Researcher: The target is a helix-turn-helix protein with this sequence: MDTYLQAGLDALGDATRMAIFQKLANGPMAVHELAETSPVSRPAVSQHLRVLKDAGLVTDRKTGTRRLYQLDPEGVARLRAHFDQVWDKAMSAFQAAASQKISPQKGKEKHGKHRRTSRRQ

The starting design is a 67-residue minibinder: DKRRKKRLASYARAYIFLAAMITGVDVDTITEVAKTGKVVVLSDTRTTIPVNAAARIARSLLEELEQ

Here is the predicted structure of the unmutated complex.
């Protein structure tokens, strides 16, 4: 697991930071907007945003007198790529098991064939 | 050490939280799957697979904490 992925997973392992991340998925927001929908104080929201930014998951920009935070597309892409890989491996394993256990074609069952020390049952 | 264990716990939670966000399945359901290790079958494979995959990874990380 590379350093950026580790930092992202660590950052999102907090329910409050995950909630902030989800809100930003709907569009850019300022700290006070995030704090209005969060159970934690405005300084705590700012601190959580710092953690997310340091992990590469959010970025910010100044727009006039406001500072808006948004998801960082590159950080999100790294998480998505990781989870796509995890899901693909799980999908393949699930479909292989279902085909072997549900299919009436027991001869295609790979689990039983290569442990041929015994067919004693 | 304690820093590594805190990081592993955070990773386990992150997998559960992200699966909940993607599938709409509540966090408590996915957490229970991770704690019990029992595969659940939900109404849709697009929901079932991410839930069980994330729970399995989280369980593996949580078991590593016991070392």
């Amino acid at each position: 697991m590379d350093t950026y992925l580790q930092a992202g997973l660590d950052a999102l392992g907090d329910a409050t930071r995950m909630a902030i991340f989800q809100k930003l998925a709907n569009g850019p927001m300022a700290v006070h907007e995030l704090a209005e929908t969060s159970p934690v104080s405005r300084p705590a929201v700012s601190q959580h945003l710092r953690v997310l930014k340091d992990a590469g998951l959010v970025t910010d920009r100044k727009t006039g007198t406001r500072r808006l935070y948004q998801l960082d597309p590159e950080g999100v892409a790294r998480l998505r790529a990781h989870f796509d890989q995890v899901w693909d491996k799980a999908m393949s394993a699930f479909q292989a098991a279902a085909s072997q256990k549900i299919s009436p074609q027991k001869g295609k069952e790979k689990h039983g064939k290569h442990r041929r020390t015994s067919r004693r049952q | 050490d304690k820093r590594r264990k805190k990081r592993l716990a955070s990773y386990a939670r992150a997998y559960i939280f992200l699966a909940a966000m993607i599938t709409g399945v509540d966090v408590d359901t996915i957490t229970e799957v991770a704690k019990t290790g029992k595969v659940v079958v939900l109404s849709d494979t697009r929901t079932t697979i991410p839930v069980n995959a994330a729970a399995r990874i989280a369980r593996s990380l949580l078991e590593e904490l016991e070392q």

Where do they meet?

Modeller: Every structure and binding outcome here is computed by a prediction model, not measured. The binder's first helix lies against the target from Gln6 to Gln22 and reaches its His82, Phe83 and Trp87. The binder's third helix covers target Val86, Trp87, Ala90, Met91 and Phe94. The site is mostly helical and largely hydrophobic.

Researcher: The first candidate is F17R. Binder Phe17, in helix 1, rests against target Gly13, Asp14, Ala15 and Met18. Does the edit reduce predicted affinity?

Modeller: Yes, it reduces it, and the parent sequence stays. No reliable bound arrangement emerges. Arginine might seem a partner for target Asp14, but this patch probably suits a flat, nonpolar ring better.

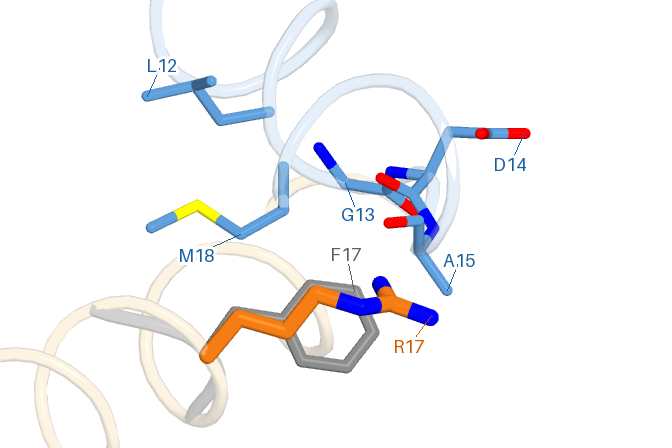
F17R, overlaid on the earlier pose, with the old side chain gray, the new one orange, and target Leu12, Gly13, Asp14, Ala15 and Met18 blue. In every panel, a dashed line is a polar contact in that particular model; the text counts only contacts that most of the models share.

Researcher: Binder Ile57, in helix 3, touches target Val86. Would you expect I57T to help engagement?

Modeller: No, predicted engagement seems unaffected, so isoleucine stays. The smaller, more polar threonine only grazes Val86, which suggests that this contact contributes little.

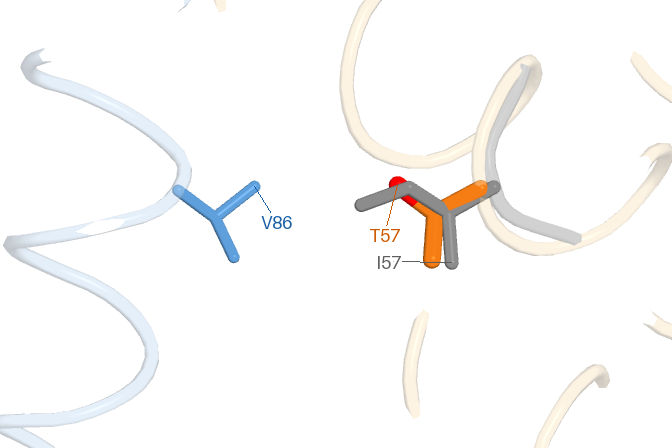
I57T beside target Val86, with the old binder overlaid on the new pose.

Researcher: Binder Met21, in helix 1, sits against target Met18, Phe21 and Gln22. Would M21Q bind any differently from the parent sequence?

Modeller: Yes, more weakly by prediction, and it is dropped. The candidate cannot be placed with confidence. Glutamine is about as long as methionine, so the likely problem is its polar amide meeting a largely nonpolar patch.

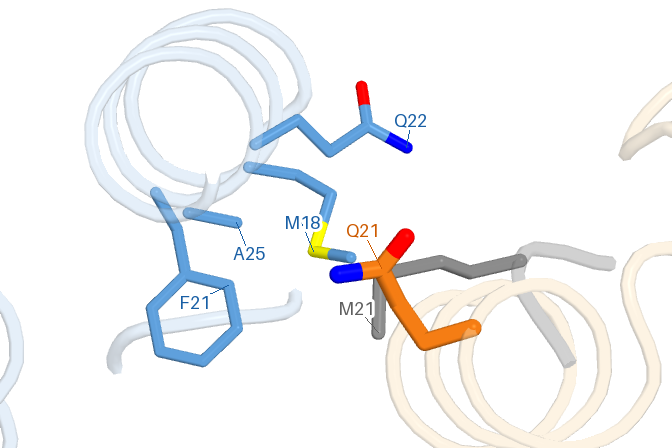
M21Q with target Met18, Phe21, Gln22 and Ala25.

Researcher: Binder Leu18, in helix 1, contacts target Leu12, Met18 and Phe83. Is L18I better, worse or a tie?

Modeller: Far better in the prediction, and it enters the parent sequence. Of those target residues, isoleucine keeps only Phe83, so the contacts do not explain the gain. Branching closer to the backbone may let the helix seat more comfortably.

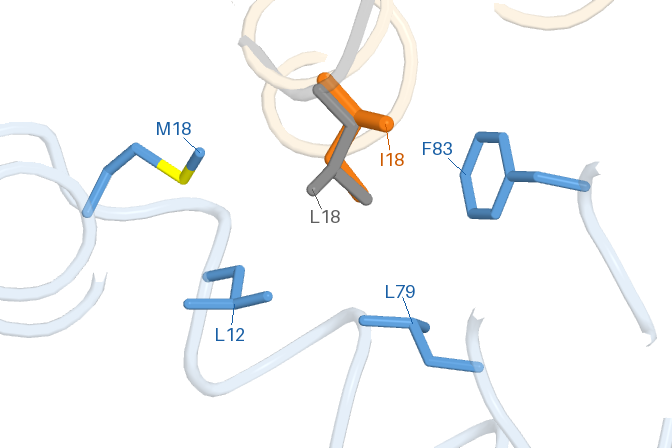
L18I with target Leu12, Met18, Leu79 and Phe83.

Researcher: Binder Tyr11, in helix 1, lies on target Gln6, Leu9 and Asp10. Does Y11R reduce affinity?

Modeller: No, predicted affinity stays about level, and tyrosine remains. Arginine still touches target Gln6 and Leu9 and forms a salt bridge with Asp10, but binder Ser10 loses its hydrogen bond to that aspartate. The gain and loss may cancel.

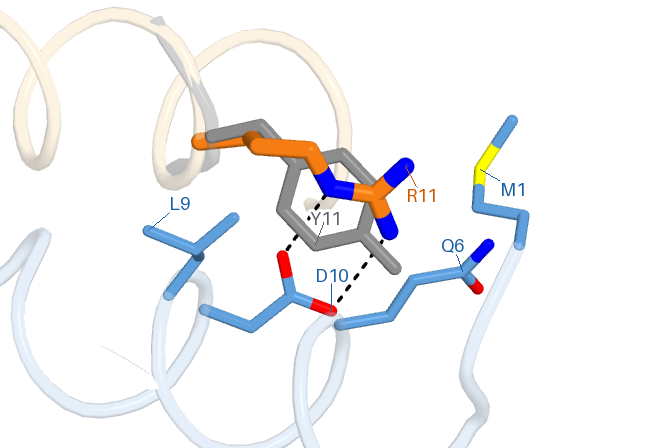
Y11R with target Met1, Gln6, Leu9 and Asp10.

Researcher: With L18I in place, binder Phe17 still covers target Gly13, Asp14, Ala15 and Met18. Would you expect F17R to help here?

Modeller: No, it is predicted to hinder engagement severely and is discarded. Arginine touches only target Ala15 and Met18, with no salt bridge to Asp14, and binder Met21 loses its contact with target Met18. The ring probably supports its neighbour's packing as well as its own.

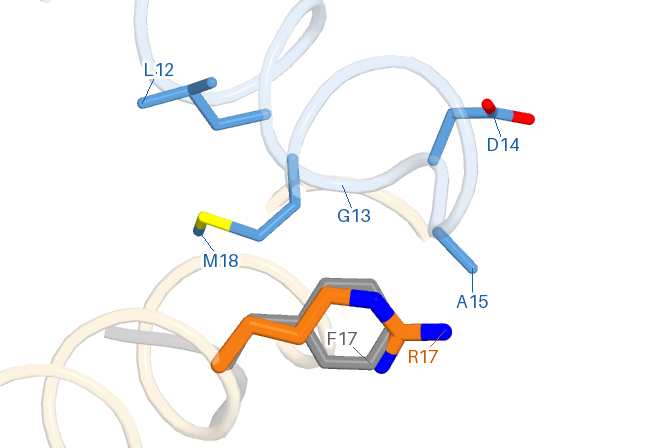
F17R with target Leu12, Gly13, Asp14, Ala15 and Met18.

Researcher: Binder Ile49, in helix 3, nestles among target Ala90, Met91 and Phe94. Would I49F change binding?

Modeller: Yes, modelled binding is much weaker, so isoleucine stays. Phenylalanine keeps target Met91 and Phe94 but loses Ala90. Although also hydrophobic, the rigid ring is probably too bulky to settle into the same space.

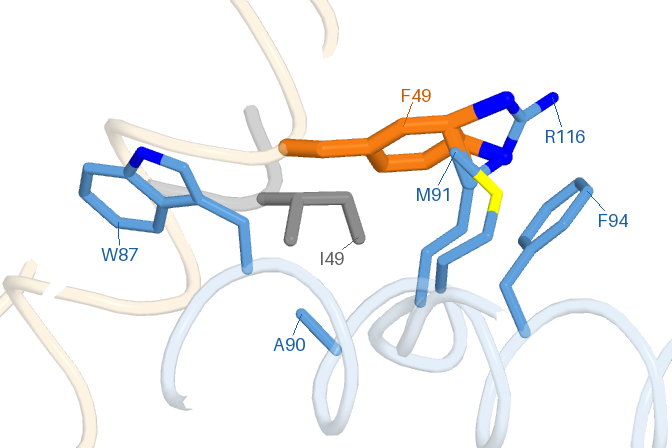
I49F with target Trp87, Ala90, Met91 and Phe94.

Researcher: Binder Ala14, in helix 1, faces target Leu9 and, in the starting design, also touches Leu12. How would you tag A14F: better, worse or tie?

Modeller: Worse, by a large predicted margin, so it is rejected. There is no dependable pose to inspect. The helices likely approach so closely here that a methyl group fits where a ring would force them apart.

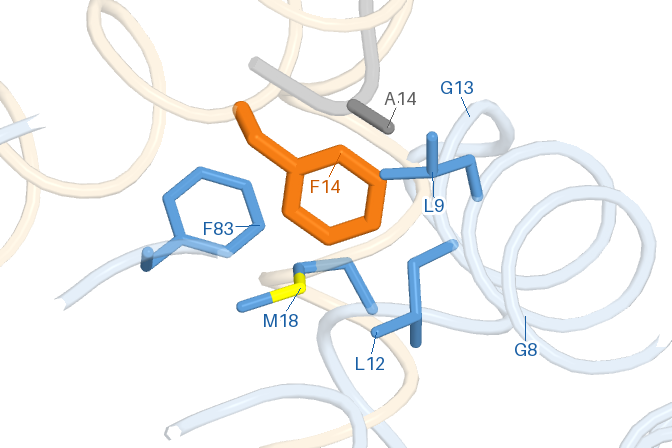
A14F, overlaid on the earlier pose, with target Gly8, Leu9, Leu12, Gly13, Met18 and Phe83.

Researcher: Binder Pro50, in helix 3, touches target Trp87. Does P50M lower affinity?

Modeller: No, it raises predicted affinity and joins L18I in the parent sequence. Methionine contacts the same tryptophan. Its flexible side chain may fit the indole ring better, and removing proline may also steady the helix.

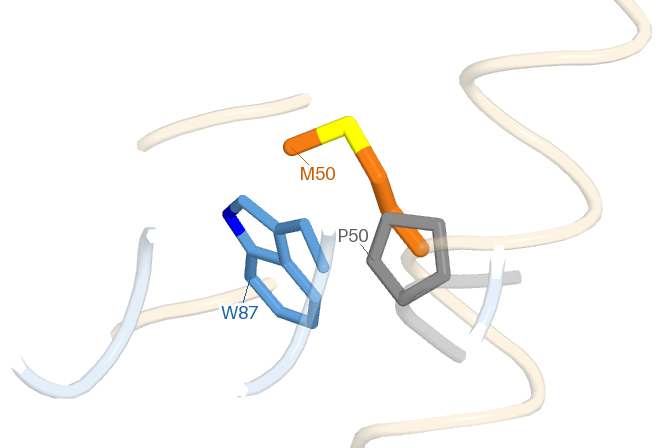
P50M beside target Trp87.

Researcher: One turn along, binder Ala54 also rests against target Trp87. Should A54S help engagement?

Modeller: Yes, it is expected to help, and it is carried forward too. Serine makes a hydrogen bond to Trp87. The likely benefit is a polar partner for the tryptophan with very little added bulk.

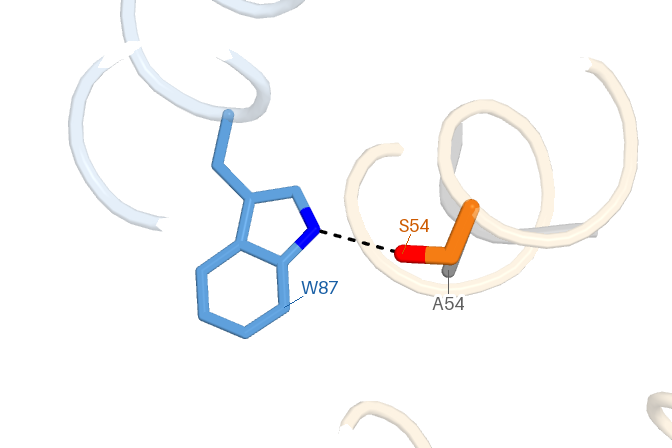
A54S beside target Trp87.

Researcher: Binder Tyr11 now touches target Met1 as well as Gln6, Leu9 and Asp10. Would Y11R bind differently from this parent sequence?

Modeller: No, essentially no differently in the prediction, and it is not adopted. Arginine keeps target Gln6 and Leu9 and again pairs with Asp10. That salt bridge may be offset by losing the target Met1 contact, binder Ser10's hydrogen bond to Asp10, and binder Ile18's contact with target Leu79.

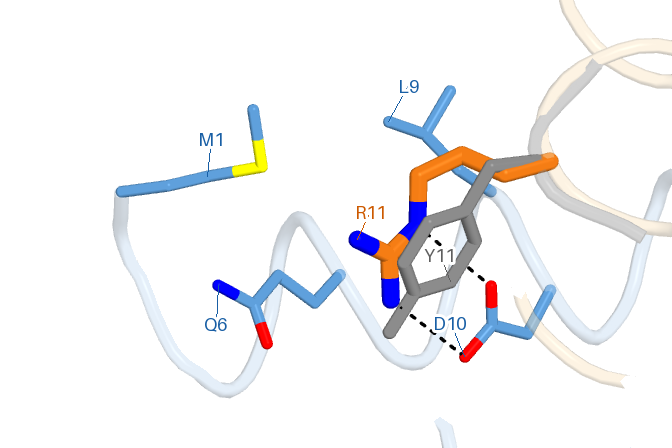
Y11R with target Met1, Gln6, Leu9 and Asp10.

Researcher: Binder Phe17 meets target Gly13, Asp14, Ala15 and Met18 in this parent sequence too. Is F17R now better, worse or a tie?

Modeller: Worse, as modelled, so phenylalanine stays. Arginine reaches only target Ala15. The edits in helix 3 apparently cannot make up for the ring's lost packing.

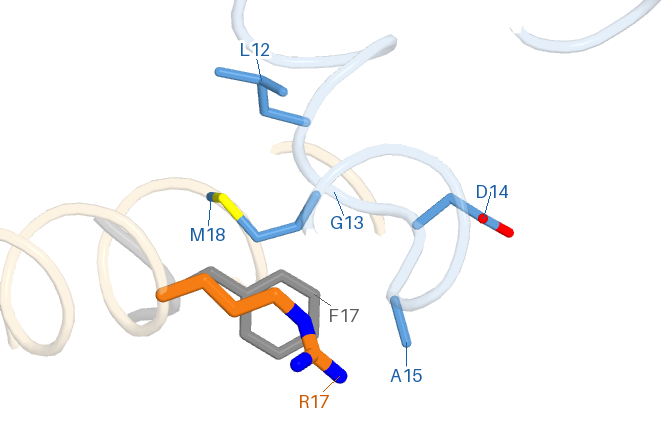
F17R with target Leu12, Gly13, Asp14, Ala15 and Met18.

Researcher: F17I replaces the same ring, over the same target patch, with isoleucine. Does that reduce affinity?

Modeller: Yes, predicted affinity falls sharply, and the candidate is dropped. Isoleucine touches only target Met18, while binder Met21 loses contact with that residue. Hydrophobicity alone seems insufficient: the ring's breadth and reach probably matter.

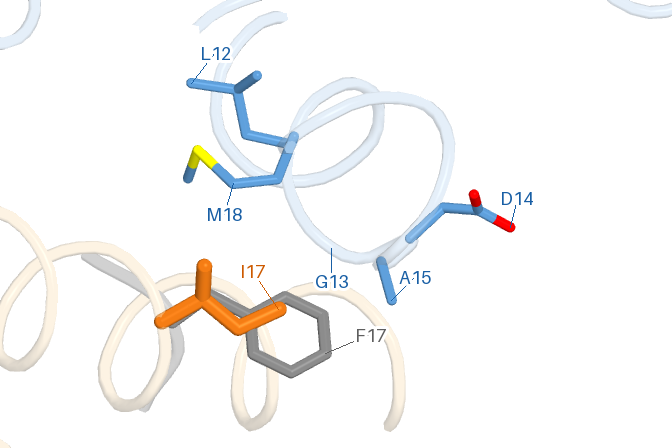
F17I with target Leu12, Gly13, Asp14, Ala15 and Met18.

Researcher: Binder Tyr15, in helix 1, lies against target Leu9, His82 and Phe83 and hydrogen-bonds to the histidine. Would you expect Y15V to help?

Modeller: No, it is predicted to hinder engagement greatly, so tyrosine stays. The binder's placement becomes uncertain. Valine has no hydroxyl for the hydrogen bond and is probably too short to span those target residues.

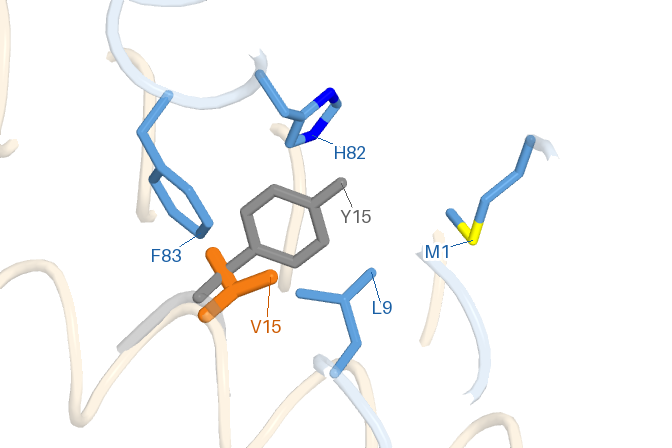
Y15V, overlaid on the earlier pose, with target Met1, Leu9, His82 and Phe83.

Researcher: Binder Met50 leans on target Trp87. Would M50L bind any differently?

Modeller: Yes, more weakly by prediction, so methionine is kept. Leucine still touches Trp87, leaving the difference unexplained by contacts. Since both residues suit helices, methionine's flexibility or polarizable sulfur may offer something beyond the removal of proline.

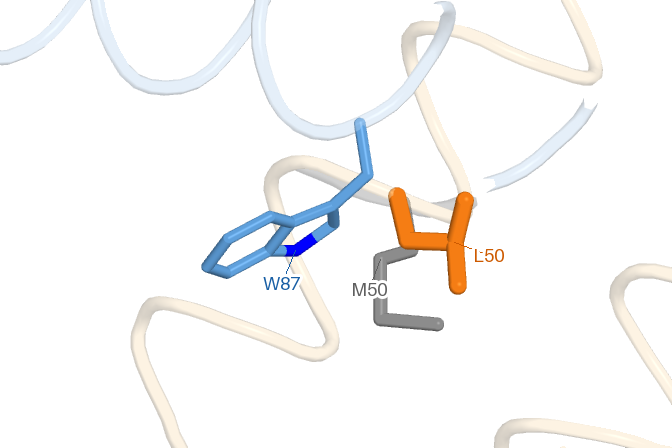
M50L beside target Trp87.

Researcher: Y11F removes the hydroxyl from binder Tyr11, which contacts target Met1, Gln6, Leu9 and Asp10. Better, worse or tie?

Modeller: A predicted tie, leaving the parent sequence unchanged. Phenylalanine keeps all those contacts, and binder Arg7 gains a hydrogen bond to target Gln6. The hydroxyl appears dispensable here.

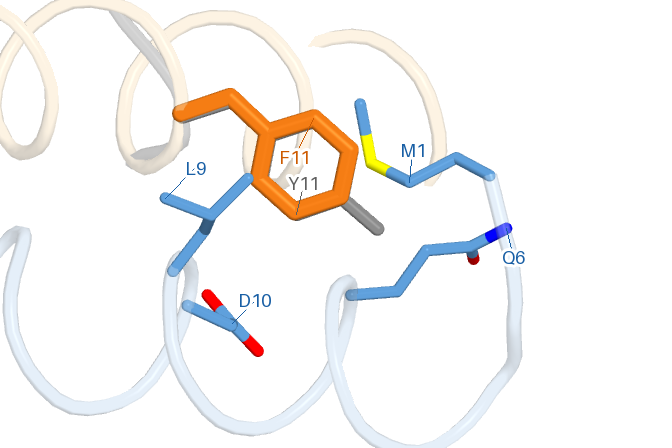
Y11F with target Met1, Gln6, Leu9 and Asp10.

Researcher: Y15I replaces binder Tyr15, with its hydrogen bond to target His82 and its packing against Leu9, His82 and Phe83. Does it reduce affinity?

Modeller: Yes, computed affinity drops steeply, and the edit is rejected. Again no trustworthy pose emerges. Isoleucine is larger than valine but apparently no substitute for tyrosine either, though neither edit separates the ring's role from the hydroxyl's.

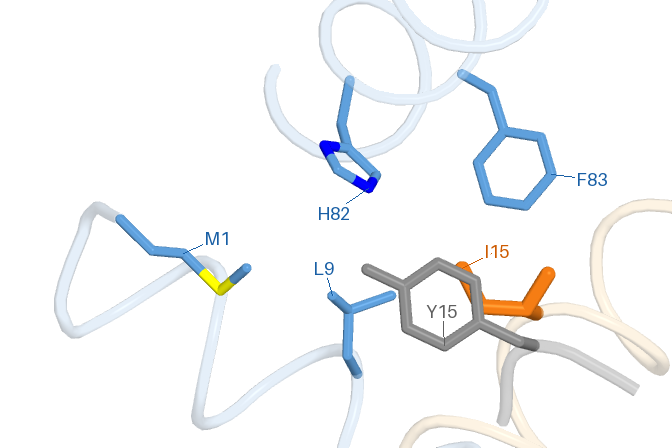
Y15I with target Met1, Leu9, His82 and Phe83.

Researcher: Binder Ile18 now contacts target Leu12, Leu79 and Phe83. Would you expect the reversal, I18L, to help?

Modeller: No, it is expected to hinder engagement, so isoleucine stays. Leucine keeps those contacts and adds target Met18, while binder Ala14 regains target Leu12. The extra contacts do not explain the result; as before, side-chain shape may matter more.

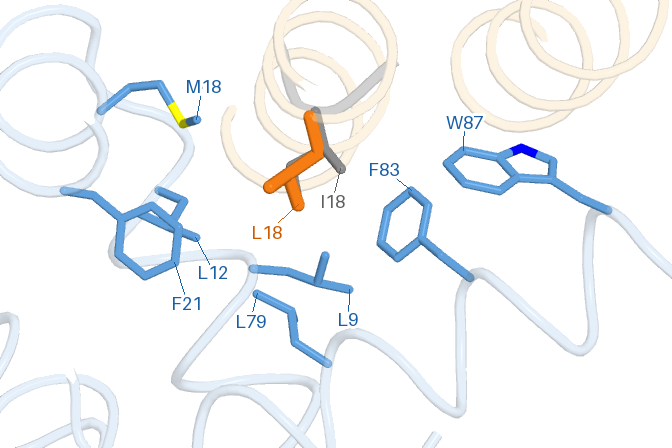
I18L with target Leu12, Met18, Leu79, Phe83 and their neighbours.

Researcher: Binder Thr45, in helix 3, touches target Phe94. Would T45V bind differently from the parent sequence?

Modeller: No, predicted binding is essentially the same, and threonine remains. The similarly shaped valine also touches Phe94, suggesting that this contact does not depend on the hydroxyl.

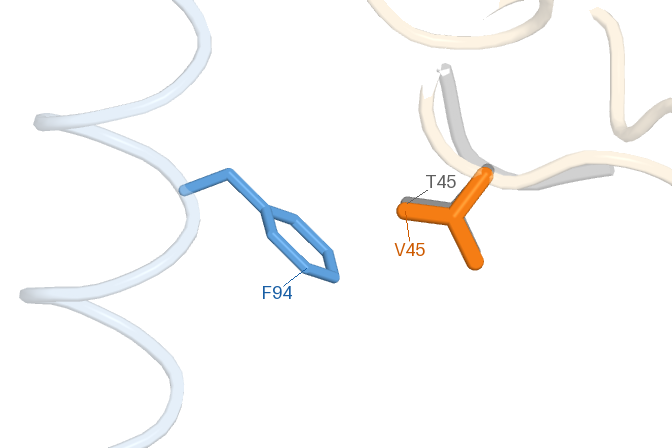
T45V beside target Phe94.

Researcher: Which design comes out best overall?

Modeller: L18I+P50M+A54S, which is predicted to bind far better than the starting design and has a confidently modelled interface. Its sequence is: DKRRKKRLASYARAYIFIAAMITGVDVDTITEVAKTGKVVVLSDTRTTIMVNASARIARSLLEELEQ

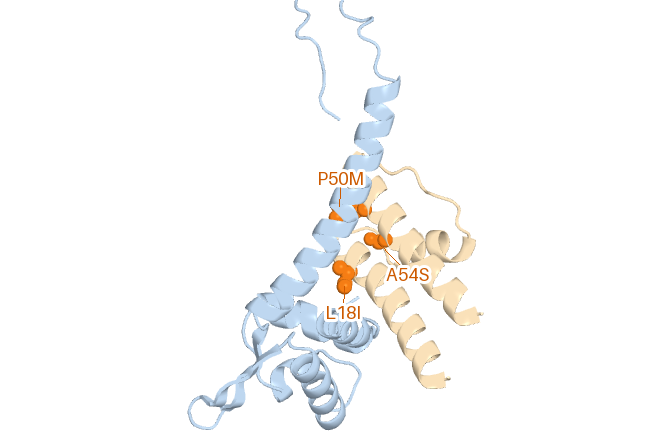
The final complex, with the target pale blue, the binder pale orange, and the side chains changed by L18I+P50M+A54S as orange spheres.

Researcher: What does this target want from a binder?

Modeller: The predictions favor closely fitted, mostly hydrophobic side chains on two helices. On binder helix 1, that means a small Ala14 facing target Leu9, Tyr15 bonding to target His82, the Phe17 ring over target Gly13 to Met18, Ile18 against target Phe83, and nonpolar Met21 by target Phe21. On binder helix 3, they favor Ile49 among target Ala90, Met91 and Phe94, with flexible Met50 and hydrogen-bonding Ser54 sharing target Trp87.

Binder positions 11, 45 and 57 tolerate the edits tried, and a salt bridge to target Asp10 brings no net predicted gain. The binder changes to avoid are a bulky ring at 14 or 49, short branched residues in place of the aromatics at 15 and 17, arginine at 17, glutamine at 21, and leucine at 18 or 50. Even among hydrophobic side chains, the predictions favor a particular shape at each of these closely packed positions.